# Fitting a minibinder to the sulfur carrier ThiS

One arginine stands apart at the binding site on ThiS, a bacterial sulfur carrier protein. It is the only residue of the site that sits in a helix. The rest lie in strands and loops, where glycines and aliphatic side chains mix with a few polar and charged groups.

The target sequence: MTGGPTFSLNGERRPWTEVTVSVLLSDAGVDAARGGVAVARNGEVVPRPRWDQTAVQPDDRIEIVHIVRGG

The starting minibinder, 94 residues long: SPNVKVHINEPSKFRVGDIIVRQILTAIEVGDKLILIFTLSLERGGEVQTFTLLSGVVDKDSTKEQDDFADKALKIPAKVNEEIEKAKEALAQQ

Predicted starting complex, target first:
């Protein structure tokens, strides 16, 4: 499928769908409640209180840093 | 030694020309602390160069300290990516 909208997640192009940052994190398996997570959209940090209301747009560059710890 | 756990995160892995770029977050649990180390790894043809971009020690139970470290780490890769993109543009204009 060519010509469909895309966005970038951590440097990889992905098909764009209309999701919030919160949904994107959940889909990536990130437990946002645990802490150690930061998100930037187009070079600007998206603060945690804004994750539920920030929609990913076509051509957005999304970067996620997630500190992973064992059990 | 008991109570020491090492976790390695690779929050970003991508390619710029023939260079593989990895941004690696290492978390070392020692007692009630996390030692956090954020590194940039550049690999070309099997040769690897690694740079420590950020390090710190935080309480393992403090979401605020961990979020603050993650926020700082997040800003460093964006700056590196900007410089890489500038270099690619300069080469394309020859």

That arginine is target R48. Each round below compared a variant of the binder with the best design so far, and mutations were carried forward only when the variant ranked better. All structures and outcomes here, however plausible, were computed and not measured.

## Round 1: K60E/A70G

K60E reversed a charge in a binder loop, and A70G removed a methyl group from helix 1. The starting design had no reliable predicted pose on ThiS, so neither old residue had contacts to describe.

The variant ranked worse and was dropped. It also lacked a reliable pose, so contacts cannot explain the result, although glycine does tend to destabilize helices.

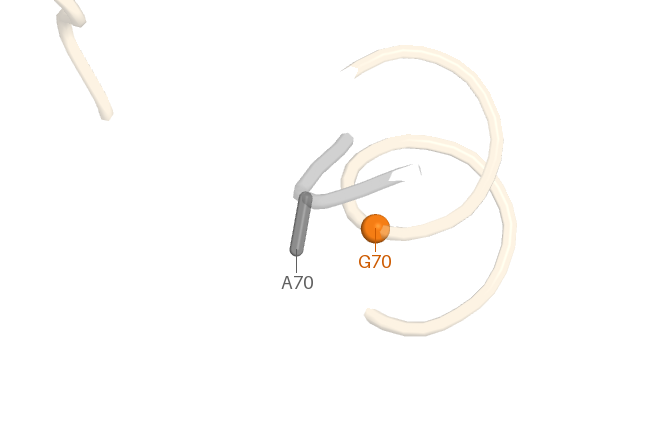
A70G with the old binder overlaid on the new pose, the old side chain gray and the new one orange; target residues, blue in the close-ups, are too distant to appear here. Dashes in these pictures mark polar contacts in a single prediction; the discussion ignores those that don't recur across predictions.

## Round 2: D71I

An aspartate in helix 1, still without assignable contacts, became an isoleucine. This design ranked better, and D71I was kept.

The binder now had a defined pose, with I71 resting against target A38. An alanine offers nothing to compensate a buried charge, which may explain why a hydrophobic neighbor suited it better.

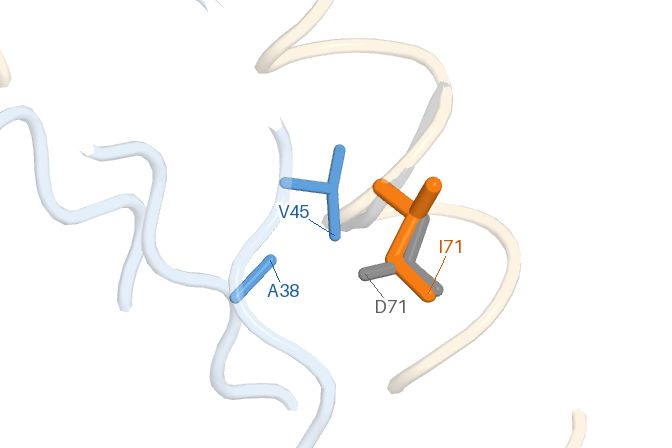
D71I with target A38 and V45.

## Round 3: P11Y/Q66Y

Tyrosines replaced P11 in strand 1, whose backbone hydrogen-bonded to target N10, and Q66 in helix 1, which hydrogen-bonded to target R69. The pair ranked worse and was set aside.

Y11 only grazed target N10, I64 and V65, while Y66 lay against target G36, I67 and R69. Binder I71 also reached target V45. The added packing apparently did not repay the lost hydrogen bonds, though either mutation could have been responsible.

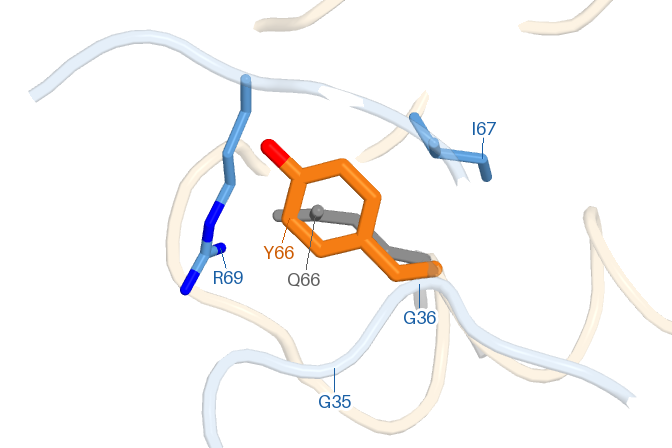
Q66Y with target G35, G36, I67 and R69.

## Round 4: Q66Y/I71Y

Both mutations fell in helix 1, where Q66 bonded to target R69 and I71 touched target A38. The variant ranked far worse and could no longer be placed reliably on ThiS.

Q66Y had been compatible with a pose in round 3, so suspicion falls on I71Y, whose ring may be too bulky beside target A38. It was not tested alone, however.

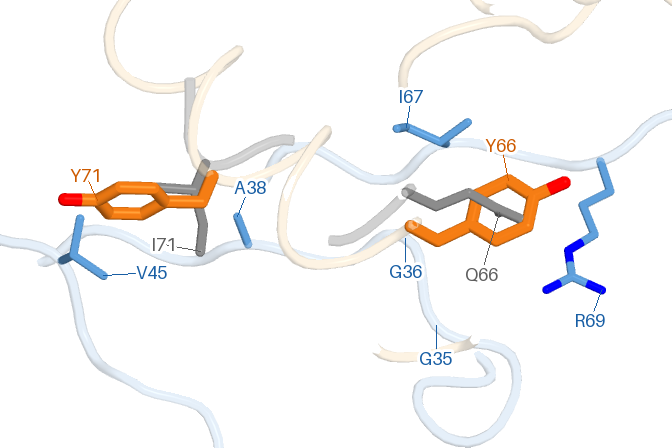
Q66Y/I71Y with target G35, G36, A38, V45, I67 and R69.

## Round 5: K13Q

Glutamine replaced K13, a strand 1 residue that shared a backbone-to-backbone hydrogen bond with target N10. The ranking hardly moved, and lysine stayed.

Q13 made no consistent target contact, while binder A73 gained packing against target V65. Neither the lysine's charge nor that backbone bond seemed essential.

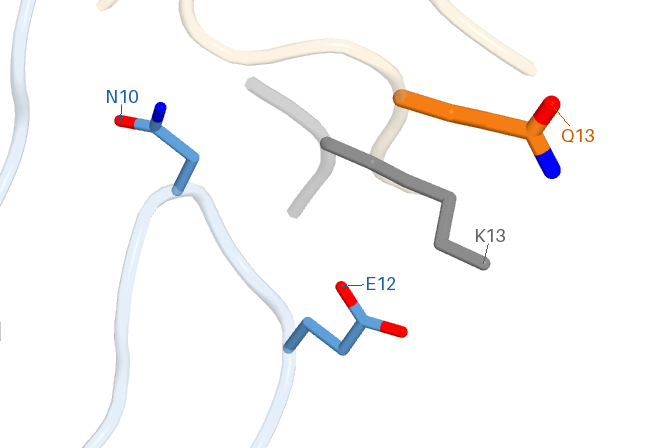
K13Q with target N10 and E12.

## Round 6: D67K

This mutation reversed a charge in helix 1. Binder D67 had formed a salt bridge with target R48 and hydrogen bonds to the backbone of target G36 and V37.

The result ranked far worse, with no dependable pose. A carboxylate can accept hydrogen bonds from backbone amides while pairing with an arginine. Lysine can do neither, and was probably repelled by target R48 as well.

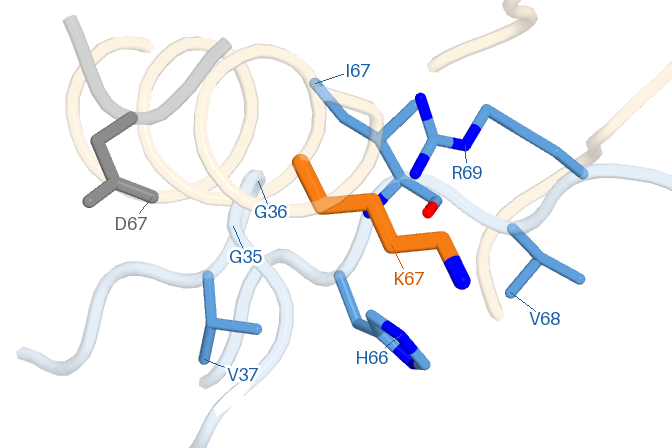
D67K overlaid on the earlier pose, with target G35, G36, V37, H66, I67, V68 and R69.

## Round 7: L36K

In the binder's strand 3, a leucine that leaned on target I67 became lysine. The design ranked far worse, and its placement became uncertain.

Leucine against isoleucine is a simple hydrophobic match. Lysine would presumably have brought a charge into that contact with nothing to balance it.

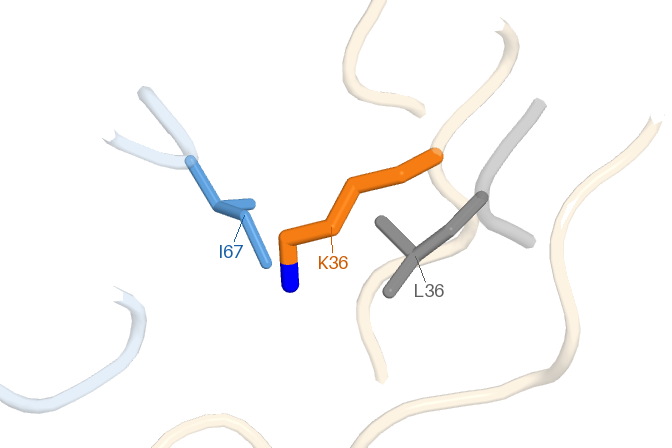
L36K overlaid on the earlier pose, with target I67.

## Round 8: D67Q

Glutamine took the place of binder D67, the partner of target R48 and of the backbone at target G36 and V37. It ranked far worse and gave no trustworthy pose.

Glutamine can still accept hydrogen bonds, but it is longer and neutral. Repulsion was therefore probably not the whole story in round 6: the position seemed to need aspartate's charge, its short reach, or both.

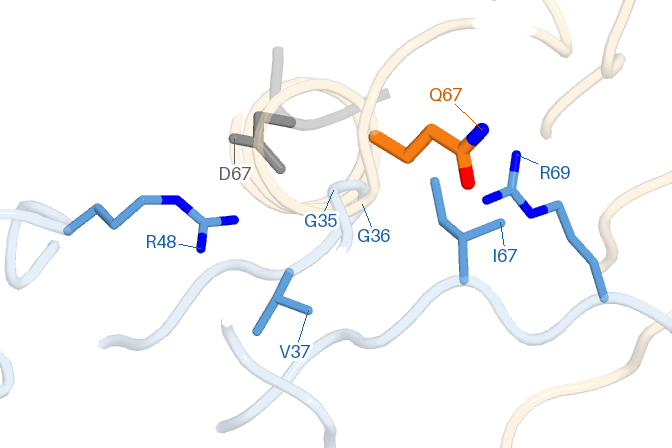
D67Q overlaid on the earlier pose, with target G35, G36, V37, R48, I67 and R69.

## Round 9: K13M

Binder K13, with its backbone bond to target N10, was changed to methionine. The variant ranked about the same and was not adopted.

Like glutamine, methionine found no lasting contact with ThiS. With charged, polar and hydrophobic residues all ranking alike, this side chain likely contributed little to the interface.

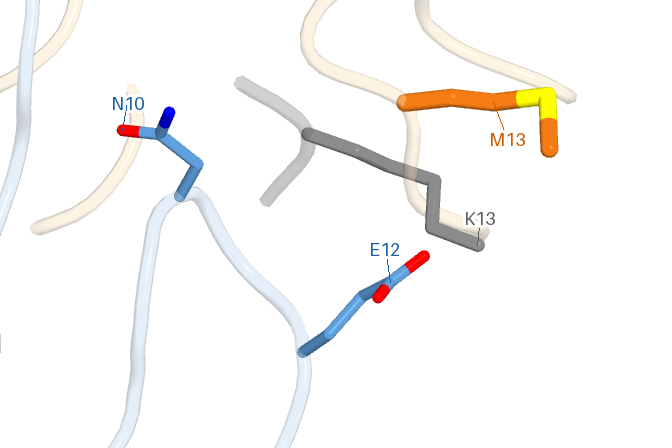
K13M with target N10 and E12.

## Round 10: N9F

N9 in strand 1 had rested against target V68. Replacing it with phenylalanine ranked worse, so asparagine remained.

The ring settled against target V65 and H66 instead, and binder Q66 picked up a contact with target G35. A small polar residue may fit this stretch better, since it can hydrogen-bond to exposed backbone as phenylalanine's side chain cannot.

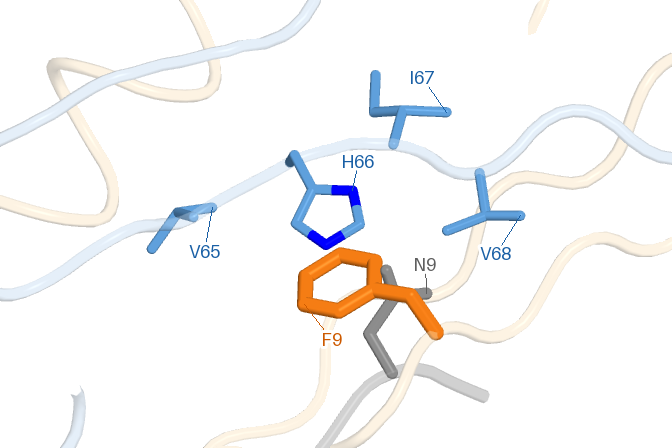
N9F with target V65, H66, I67 and V68.

## Round 11: L74K

Lysine was substituted for L74 in helix 1, which nestled among target A38, V39, A40, E63 and V65. This variant ranked far worse, and no reliable pose emerged.

The leucine had covered a mostly hydrophobic patch on the target's strands. Even with target E63 nearby, burying a positive charge there was probably too costly.

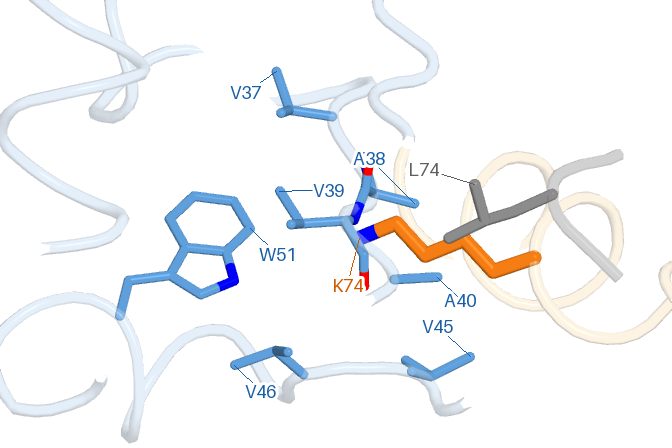
L74K overlaid on the earlier pose, with target V37, A38, V39, A40, V45, V46 and W51.

## Round 12: A27E/D67Y

A27E added a charge in strand 2, where alanine had brushed target I67 and V68. D67Y replaced the aspartate that engaged target G36, V37 and R48. Together they ranked far worse and left the pose unresolved.

Losing binder D67 had been enough to do this in rounds 6 and 8, so the result says little about A27E.

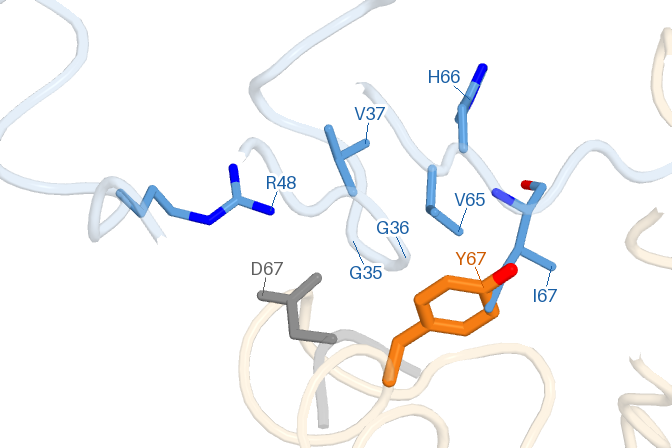
D67Y overlaid on the earlier pose, with target G35, G36, V37, R48, V65, H66 and I67.

## Round 13: P77M

A proline in helix 1 with no consistent target contact became methionine. The design ranked far better, and P77M joined D71I in the best design so far.

M77 packed against target E63 and V65, while binder A70 shifted from target A38 and V65 to G36. Two effects plausibly combined. Proline lacks the amide hydrogen that a regular helix needs, so removing it may have eased a distortion, and methionine's long side chain could reach the target's strand.

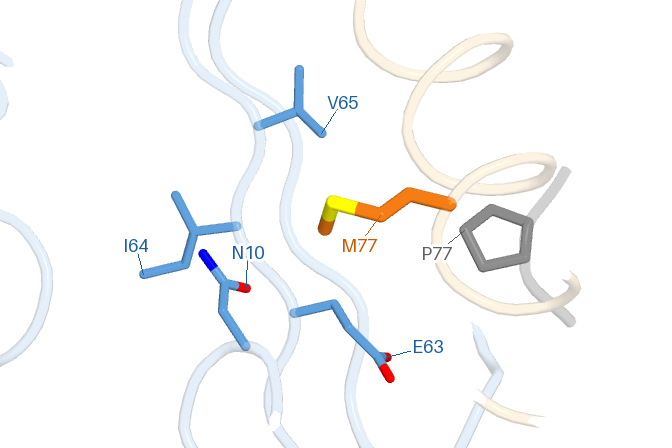
P77M with target N10, E63, I64 and V65.

## Round 14: L36V

Binder L36, in contact with target I67, was shortened to valine. The ranking was essentially unchanged, and leucine was retained.

V36 still reached target I67. Elsewhere, binder I71 gained a contact with target V45, and binder A78 one with target E63. Set beside L36K, this suggests that hydrophobic character mattered more here than exact size.

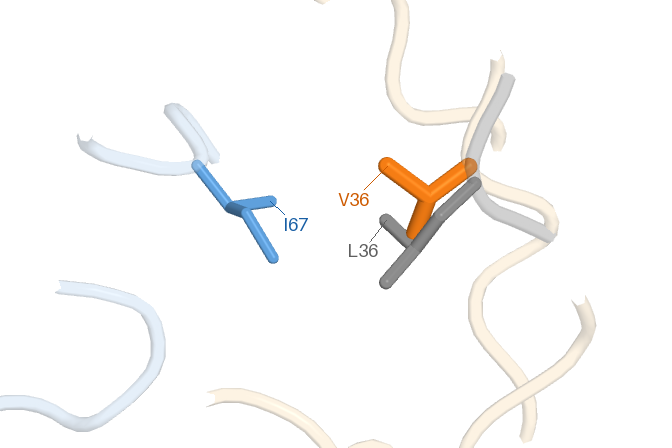
L36V with target I67.

## Round 15: N81D

Aspartate replaced N81 in helix 1, which lightly touched target E63. The variant ranked level with the best design so far and was not carried forward.

D81 put a negative charge near target E63, and binder L74 lost a contact with target I64. The like charges may have been tolerated because water can screen them at the edge of an interface.

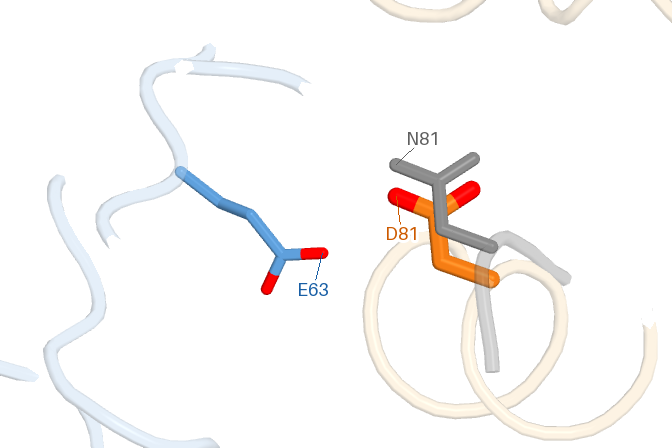
N81D with target E63.

## Round 16: E29W/A73D

E29 in strand 2 had skimmed target R69 and G70, and A73 in helix 1 had just reached target V65. Changing them to tryptophan and aspartate ranked far worse, with no credible pose.

Tryptophan may have crowded the target's tail, or aspartate may have sat poorly beside a valine. The two effects were not separated, but a light contact evidently did not guarantee that a position was free to change.

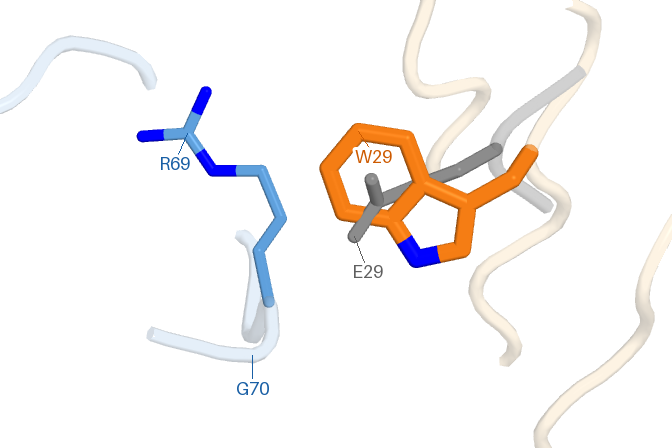
E29W overlaid on the earlier pose, with target R69 and G70.

## Round 17: P11L/T63D

Leucine replaced P11 in strand 1, whose backbone bonded to target N10, and aspartate replaced T63 in helix 1, which sat against target G35. The combination ranked better, and both mutations were kept.

L11 preserved the backbone bond, unlike the tyrosine of round 3, and added packing against target V65. Binder D63 stayed against target G35 and hydrogen-bonded to its backbone, while binder S12 gained contact with target N10. Either mutation, or both, could account for the improvement.

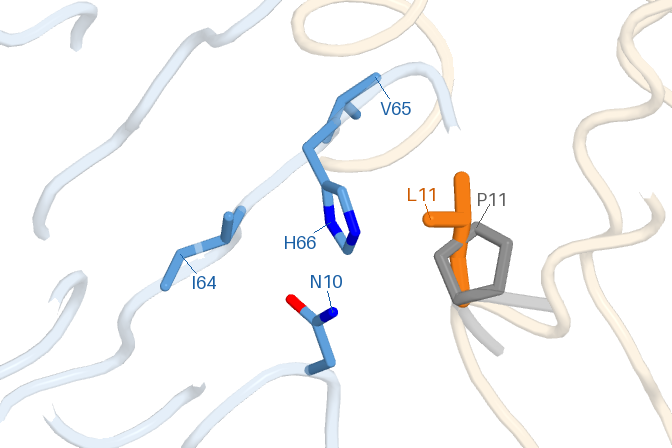
P11L with target N10, I64, V65 and H66.

## Round 18: E82Q

This mutation neutralized E82 in helix 1, which had made glancing contact with target R61. It made no real difference to the ranking, and glutamate stayed.

Q82 had no persistent contact with the target. The original opposite charges were probably too loosely associated to contribute much.

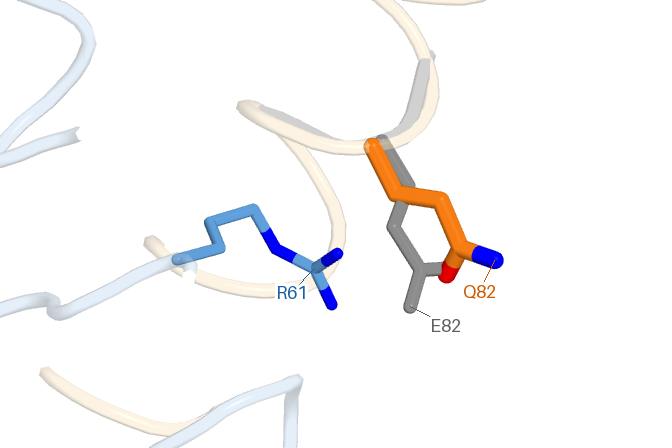
E82Q with target R61.

## Round 19: D63S

Serine replaced binder D63, which touched target G35 and bonded to its backbone. The two designs ranked about equally, so aspartate remained.

S63 only brushed target G35 and G36, suggesting that the hydrogen bond was dispensable. That hints at P11L as the larger contributor in round 17, although it was never tested with the original threonine in place.

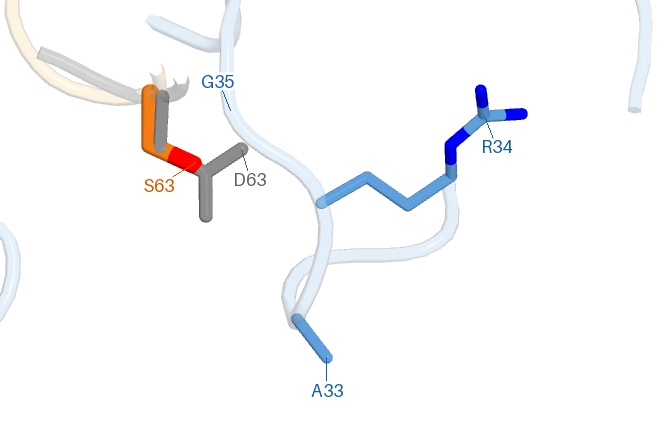
D63S with target A33, R34 and G35.

## The overall best design

The best design came from round 17 and carried P11L/T63D/D71I/P77M. It ranked far better than the start, and its interface was predicted with confidence.

Its sequence: SPNVKVHINELSKFRVGDIIVRQILTAIEVGDKLILIFTLSLERGGEVQTFTLLSGVVDKDSDKEQDDFAIKALKIMAKVNEEIEKAKEALAQQ

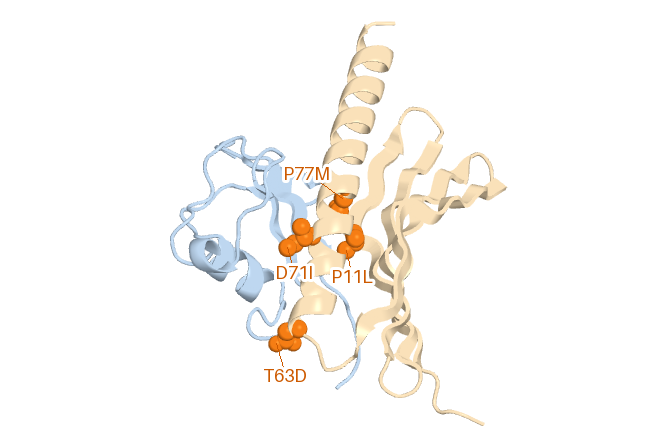
The whole final complex, with ThiS pale blue, the binder pale orange and the side chains that differ from the start as orange spheres.

## What ThiS wants from a binder

The predictions favor an aspartate at binder position 67, where it can pair with target R48 and hydrogen-bond to the backbone of target G36 and V37. Every variant that replaced it ranked far worse.

They also favor aliphatic or flexible hydrophobic side chains across the target's strands. Binder L74 covered the patch around target A38, A40 and V65, and binder L11 met V65 too. Methionine at binder position 77, which ended up against target N10 and E63, was much preferred to proline. Isoleucine was preferred to aspartate at binder position 71, although its early contact with target A38 was not among the final ones. Target I67 was met by binder L25 and L36, with valine an acceptable substitute at 36.

Toward the target's tail, the predictions support keeping polar partners. In the final model, binder N9 hydrogen-bonded to the backbone of target H66, binder Q66 to target R69, and binder H7 and E29 to the backbone of target G70. Binder positions 13, 63, 81 and 82 tolerated the substitutions tried.

The changes to avoid, on these predictions, are losing binder D67, putting lysine into the hydrophobic contacts at 36 or 74, and leaving a proline at 77 in the helix. Large aromatic residues also call for caution: every variant that introduced one ranked worse or far worse, though only N9F tested one alone.